# Stepwise mutation of a minibinder against a PolC-type DNA polymerase III

The target sequence, possibly a single domain, came from a PolC-type DNA polymerase III of Propionibacteriaceae: MTTFTAIDFETANRERASACSIAAVTMDEEGRVIEEKAHLLHPPAGKDSFHPMNISIHGILPVEVADAPGWEDVVDEYLEMIGDGPVVAHNMAFDFSVWNALAATLGTPTLDGPRLCTYRTAQRLLGWQRGTMKLDQVFRHYFPGETFSHHRADADALACARILVAEIADAGVTLDWLVDAMALPARKAAVR

The starting binder had 63 residues: SPYFKNEKELFDYFGDEDIEDMYKIYKENGGSLTEEDLAKFPKFDEDFLDYLIYKFEEIYENR

A model of the two together, with the target as the first chain:
């Protein structure tokens, strides 16, 4: 069974390690949800202040994460969920940088497998124009008349997963092809 | 990740002169940055640069 895992982090402030929420959705190429997981997170010590702009976007308050687990308490569950499959996010550069900053801050495992980006897939494979590739815009294109609770990690991860399936169908490719063609890190023989 | 309505919100959020300078170059180029442009900002890793460029695209298209 070919599956992928979409993830979404919410952060408390401008620090990339300030994760206060994580969600993941494992989905197959036909759009079937295999597993869903979400946690509020207590951000690492020294990175746990909450910026008003972040609160206004995601609605998570400091009191809500006061007793939440840290990333170090749950990361192995997400790694098990991901397995050897590709990880996907809408603007994967952000979520990957959050994961790496958490790893550097807490000594937790890095994310080492193939990574895809629904934004870059729309842009580079499907030829979408600038200004049309925000998460809600891409979602509305493929699922007109539907809505989702944008800026909640669980809703955003599910939207991203559904978008990837739609993008693959739109492009007429398979998930395995997309991973081989576009995933980071690229799998190439290095000759130097 | 935060949504910024304009460059003021983005600049206020990050409070970083290099980000401001990078966006000015982005605007001067008509909405892009070259590898030479990016090389002027060595303190930012590639993942953060990709994130910033995504945010620049968002606010540039709404200008």

The target site included helical residues Met53, Asn54, Ala93, Phe94, Tyr119, Arg120 and Arg124, and loop residues Arg14, Arg16, Asn91, Arg130, Lys134 and His151. All structures were modelled, and binding effects were predicted by scoring those models rather than measured.

Each step mutated the best binder so far, the incumbent, and was compared with it. Residues belong to the binder unless assigned to the target. The starting design could not be placed reliably on the target.

## Step 1: p.Tyr3Trp + p.Asp50Tyr + p.Glu57Gln

These mutations were computed to be unfavorable. They enlarged a ring in the N-terminal loop and removed acidic groups from helix 4. Neither design docked convincingly, so contacts offered no explanation. The starting design remained the incumbent.

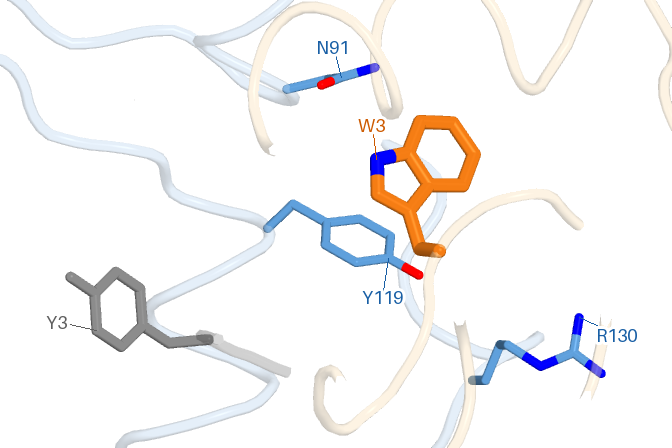
The p.Tyr3Trp mutation near target Asn91, Tyr119 and Arg130, with the old binder superposed on the new pose (old side chain gray, new orange, target residues blue). The close-ups each come from a single predicted structure, whose polar contacts are dashed; the text follows the consensus of the predictions, so the two can differ.

## Step 2: p.Pro2Ile + p.Asp50Glu

This pair was predicted to bind far better and became the incumbent. A well-defined pose emerged, with loop residue Ile2 against target Met53 and Asn54, and Glu50 of helix 4 against target Ala93. Isoleucine offered a branched hydrophobic surface and glutamate a longer reach, although their contributions could not be separated.

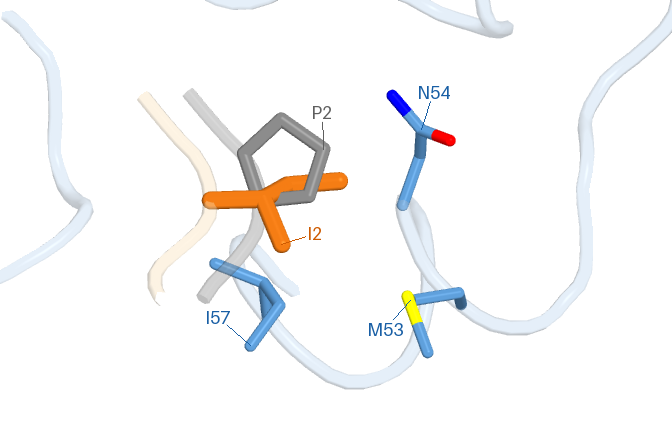
The p.Pro2Ile mutation with target Met53, Asn54 and Ile57.

## Step 3: p.Ser1Gln + p.Glu58Gln

Computed binding fell sharply, and the incumbent stayed. Terminal Ser1 had rested against target Phe94, and Glu58 of helix 4 against target Lys134; the variant had no dependable pose. Neutralizing an acid beside a lysine may have removed a useful attraction.

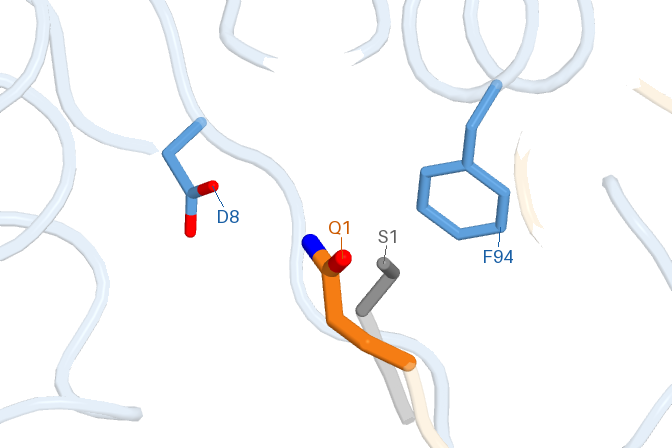
The p.Ser1Gln mutation with target Asp8 and Phe94.

## Step 4: p.Tyr54Ile + p.Glu58Gln

These helix 4 mutations were predicted to destabilize the complex greatly and were discarded. Tyr54 had lain against target Asn91 and Tyr119, but the variant's placement became uncertain. Sharing p.Glu58Gln with step 3 cast suspicion on that mutation, leaving the merit of Ile54 open.

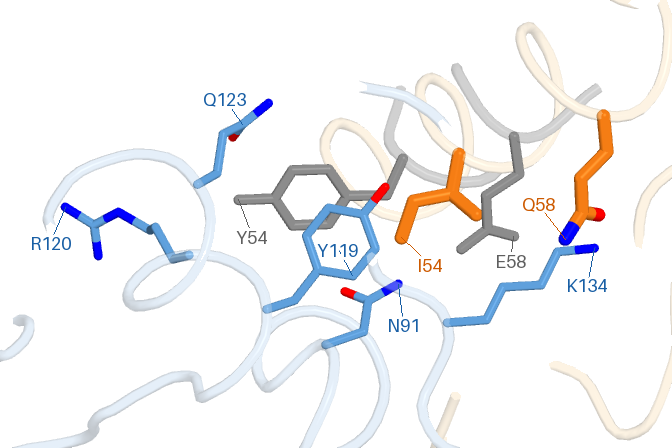
The p.Tyr54Ile + p.Glu58Gln variant superposed on the earlier pose, near target Asn91, Tyr119 and Lys134.

## Step 5: p.Ile2Met + p.Phe14Asn + p.Gly31Trp

The variant was far inferior by the score and was dropped. Met2 preserved contact with target Met53 and Asn54. In helix 1, Asn14 only grazed target Arg14, losing Phe14's packing and backbone hydrogen bond. Trp31 lost the glycine's backbone hydrogen bond to target Arg130, perhaps because the loop could not accommodate its bulk. Tyr26 and Glu61 also lost their bonds to that arginine.

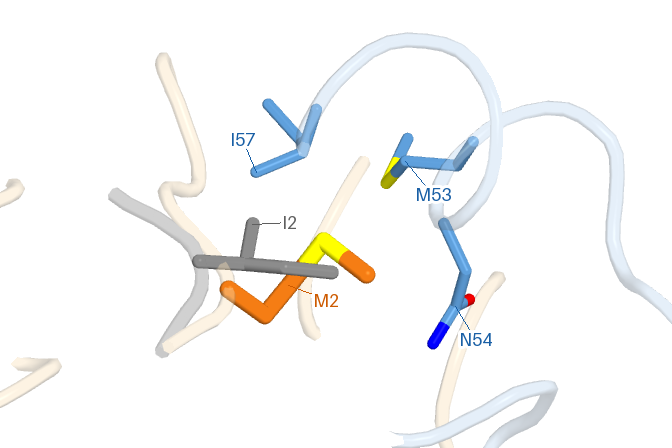
The p.Ile2Met mutation with target Met53, Asn54 and Ile57.

## Step 6: p.Tyr3Leu + p.Phe4Ile + p.Phe48Trp

This combination was computed to be highly unfavorable and was not kept. Tyr3 had contacted target Lys134 and His151 and hydrogen-bonded to target Leu135's backbone. Neighboring Phe4 had met target Met53, and Phe48 of helix 4 target Arg16. Reshaping these side chains left no reliable pose and no identifiable culprit.

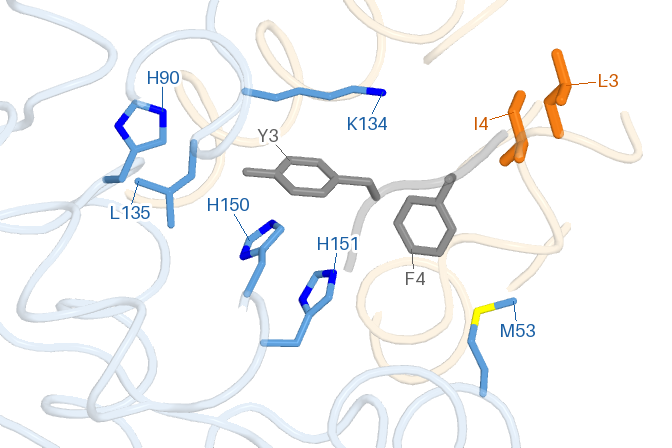
The p.Tyr3Leu and p.Phe4Ile mutations superposed on the earlier pose, near target Met53, Lys134, Leu135 and His151.

## Step 7: p.Lys55Arg + p.Glu58Ile + p.Glu61Asp

These helix 4 mutations were predicted to bind much worse, so the incumbent held. Lys55 had only brushed target Asn91, whereas Glu61 had formed a salt bridge with target Arg130. Shortening that acid while removing Glu58's charge might explain why the pose became uncertain.

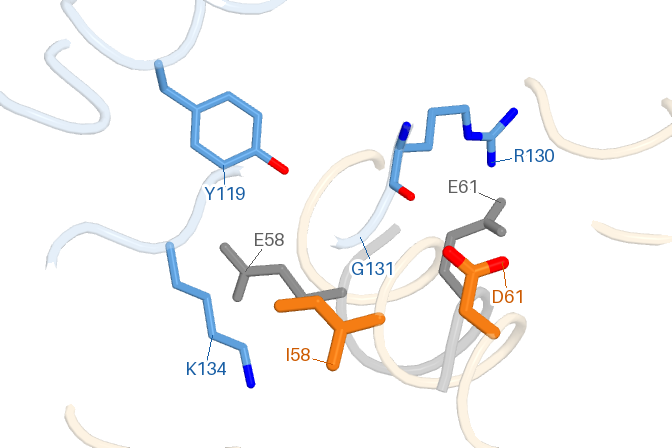
The p.Glu61Asp and p.Glu58Ile mutations superposed on the earlier pose, near target Arg130, Gly131 and Lys134.

## Step 8: p.Asp45Asn + p.Glu58Arg

Computed binding dropped steeply, and the pair was rejected. Loop residue Asp45 had formed a salt bridge with target Arg16, which neutral asparagine could not reproduce. Arg58 would have put positive charge beside target Lys134. Either could account for the lack of a convincing pose.

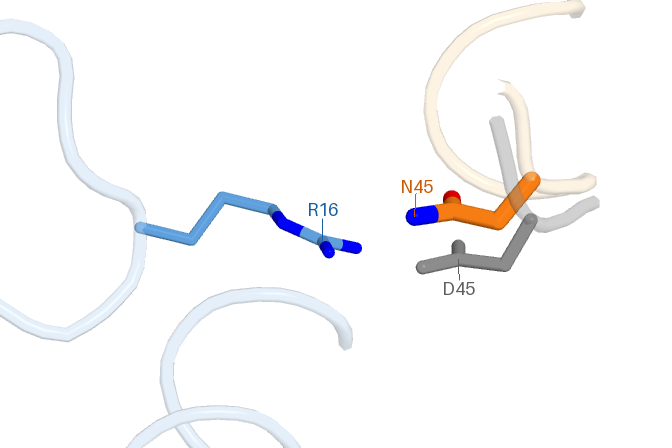
The p.Asp45Asn mutation superposed on the earlier pose, near target Arg16.

## Step 9: p.Ser1Gly + p.Tyr3Asp + p.Tyr54Met

These mutations were predicted to stabilize the complex and gave a new incumbent. Gly1 left target Phe94, and both it and Asp3 made only glancing contacts, so Tyr3's ring was dispensable here. Met54 kept target Asn91 and Tyr119 as neighbors and added target Cys117 and Arg120. Salt bridges formed from Glu50 to target Arg124 and from Glu57 to target Arg120. Flexible methionine may have let helix 4 seat better.

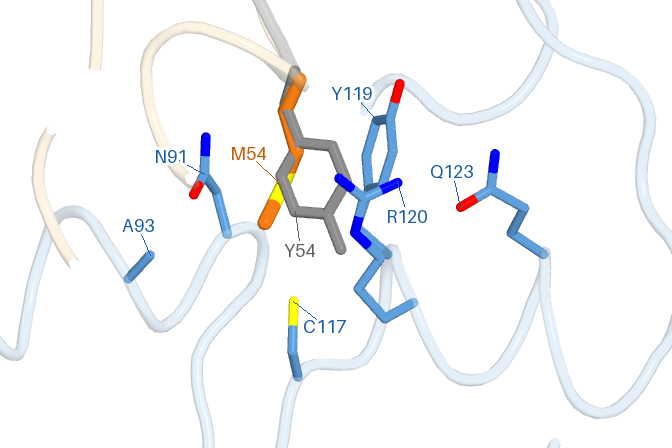
The p.Tyr54Met mutation with target Asn91, Cys117, Tyr119 and Arg120.

## Step 10: p.Phe14Asp + p.Glu57Asp + p.Glu61Tyr

The result was far inferior by the score and was set aside. Asp14 retained the backbone hydrogen bond to target Arg14. Asp57 gained a salt bridge with target Arg130 but, perhaps being too short, lost glutamate's bonds to target Tyr119, Gln123 and Arg120. Tyr61 lay against target Gln129 and Arg130. New hydrogen bonds from Asn62 evidently did not compensate.

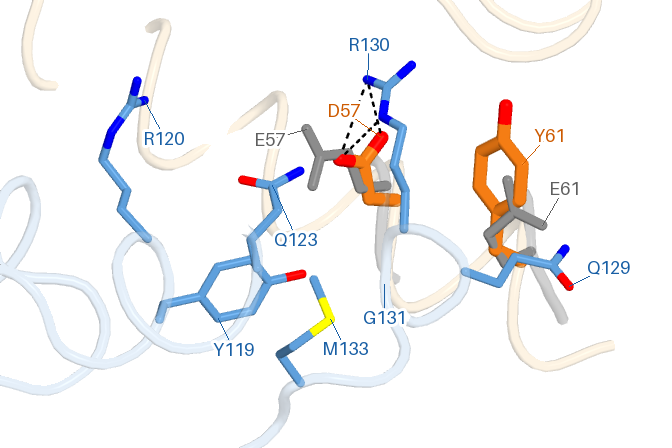
The p.Glu57Asp and p.Glu61Tyr mutations with target Tyr119, Arg120, Gln123 and Arg130.

## Step 11: p.Glu50Asp + p.Met54Tyr

Restoring these starting residues was computed to be strongly unfavorable, and the incumbent stood. Asp50 scarcely reached target Ala93 and lost the salt bridges to target Arg120 and Arg124, suggesting that length mattered as well as charge. Tyr54 gave up target Cys117 and Arg120, and Glu57 lost its bridge to the latter.

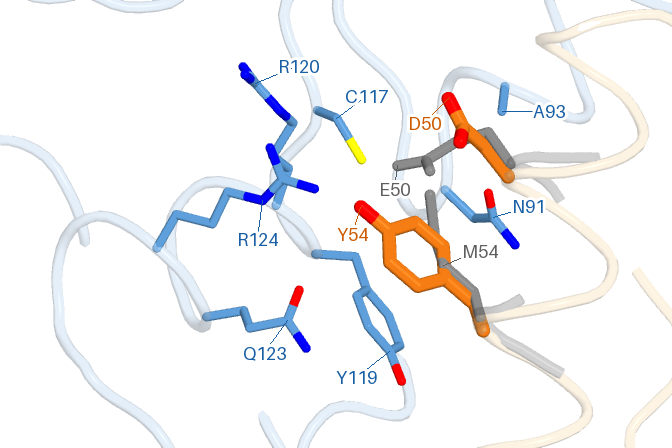
The p.Met54Tyr and p.Glu50Asp mutations with target Ala93, Tyr119, Arg120 and Arg124.

## Step 12: p.Phe48Tyr + p.Met54Lys + p.Glu57Lys

The variant was predicted to bind far worse and was abandoned. It added a hydroxyl to the ring beside target Arg16 and introduced lysines near target Arg120 and Arg130. Charge repulsion was a plausible reason why no clear pose remained.

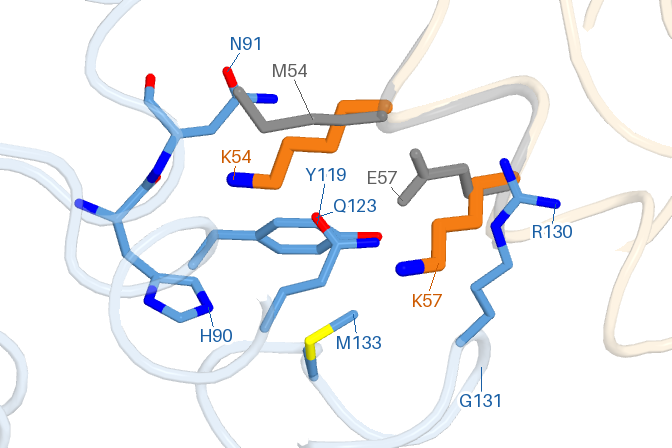
The p.Glu57Lys and p.Met54Lys mutations superposed on the earlier pose, near target Asn91, Tyr119 and Arg130.

## Step 13: p.Tyr13Phe + p.Phe14Met + p.Glu57Phe

Computed binding went down markedly, leaving the incumbent in place. Tyr13 of helix 1 had hydrogen-bonded to target Asn54 and the backbone of target Asn13 and Arg14. Phenylalanine lacked both its hydroxyl and Glu57's carboxylate, possibly explaining the unreliable pose. Position 14 had bonded through its backbone, so methionine's effect was unclear.

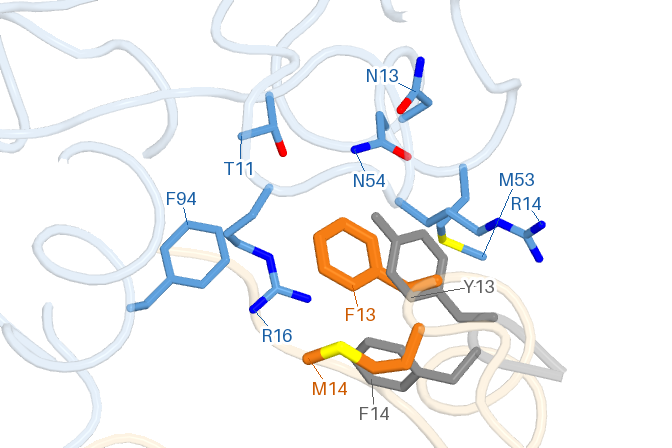
The p.Tyr13Phe and p.Phe14Met mutations with target Asn13, Arg14, Met53 and Asn54.

## Step 14: p.Tyr51Trp + p.Glu58Leu

These mutations were predicted to destabilize the complex substantially and were not retained. Trp51 touched target Ala93 as well as Phe94, while Leu58 stayed beside target Lys134 but exchanged target Tyr119 for Gly131. The Glu50 and Glu57 salt bridges to target Arg124 and Arg120, respectively, disappeared, suggesting that helix 4 had shifted.

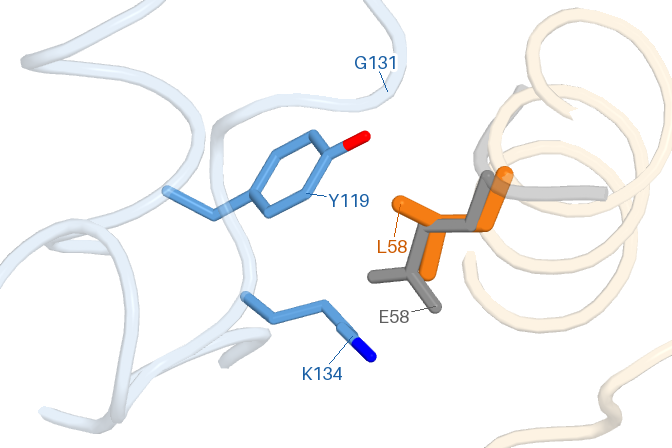
The p.Glu58Leu mutation with target Tyr119, Gly131 and Lys134.

## Step 15: p.Tyr51Phe + p.Asn62His

This pair was much inferior by the score and was discarded. In helix 4, Tyr51 had leaned on target Phe94 and Asn62 had skimmed target Lys134. Those contacts did not explain why such modest changes left the pose uncertain.

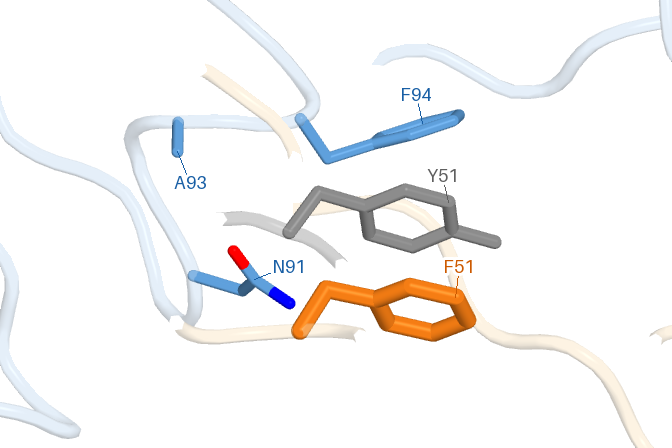
The p.Tyr51Phe mutation superposed on the earlier pose, near target Asn91, Ala93 and Phe94.

## Step 16: p.Gly1Gln + p.Met54Ile

Computed binding went up, and this variant became the incumbent. Unlike glycine, Gln1 hydrogen-bonded to target Asn91 and the backbone of target His90, and lay against target Phe94. Ile54 kept methionine's packing partners except target Cys117. Asp3 gained a hydrogen bond to target His151, although Glu50 lost its bridge to target Arg124. Gln1 and Ile54 had each fared poorly alongside p.Glu58Gln, which further implicated that mutation, though the background had since changed.

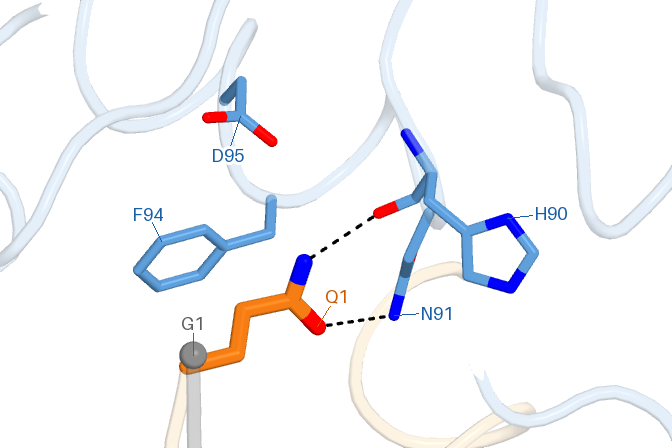
The p.Gly1Gln mutation with target His90, Asn91, Phe94 and Asp95.

## Step 17: p.Glu9Gln + p.Glu61Ala

The pair was predicted to bind much worse and was rejected. Glu9 of helix 1 had contacted target Met53, while Glu61 had touched target Gly131 and formed a salt bridge with target Arg130. Alanine could not make that bridge, a possible reason for the poorly defined pose.

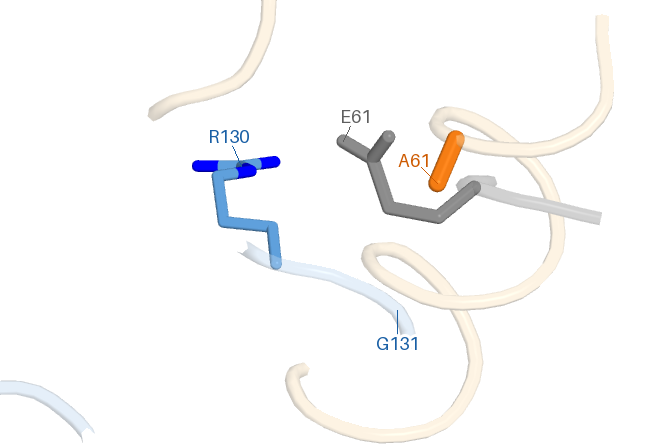
The p.Glu61Ala mutation superposed on the earlier pose, near target Arg130 and Gly131.

## The final design

The best design came from step 16 and carried p.Ser1Gln + p.Pro2Ile + p.Tyr3Asp + p.Asp50Glu + p.Tyr54Ile. Its interface was confidently modelled, and it was predicted to bind far better than the start.

Its sequence was: QIDFKNEKELFDYFGDEDIEDMYKIYKENGGSLTEEDLAKFPKFDEDFLEYLIIKFEEIYENR

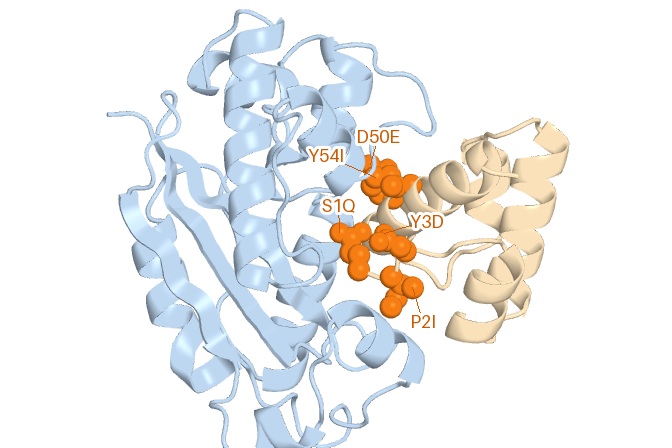
The final complex, with the target pale blue, the binder pale orange and side chains differing from the start as orange spheres.

## What the predictions favored

Because mutations always came in groups, individual preferences remained inferences. The predictions favored acids facing the target's basic residues: Asp45 at Arg16, Glu50 at Arg120, Glu57 and Glu61 at Arg130, and Glu58 beside Lys134. Tyr26 and the Gly31 backbone also held target Arg130.

They favored hydrophobic Ile2 against target Met53, medium-sized isoleucine or methionine at position 54 against target Tyr119, and aromatic Phe48 and Tyr51 against target Arg16 and Phe94, respectively. Hydrogen-bonding side chains suited Gln1 at target Asn91, Asp3 at target His151 and Tyr13 at target Arg14 and Asn54.

The changes to avoid, by these predictions, were shortening, neutralizing or reversing the interface acids, adding bulk at Gly31, and removing the hydroxyl of Tyr13.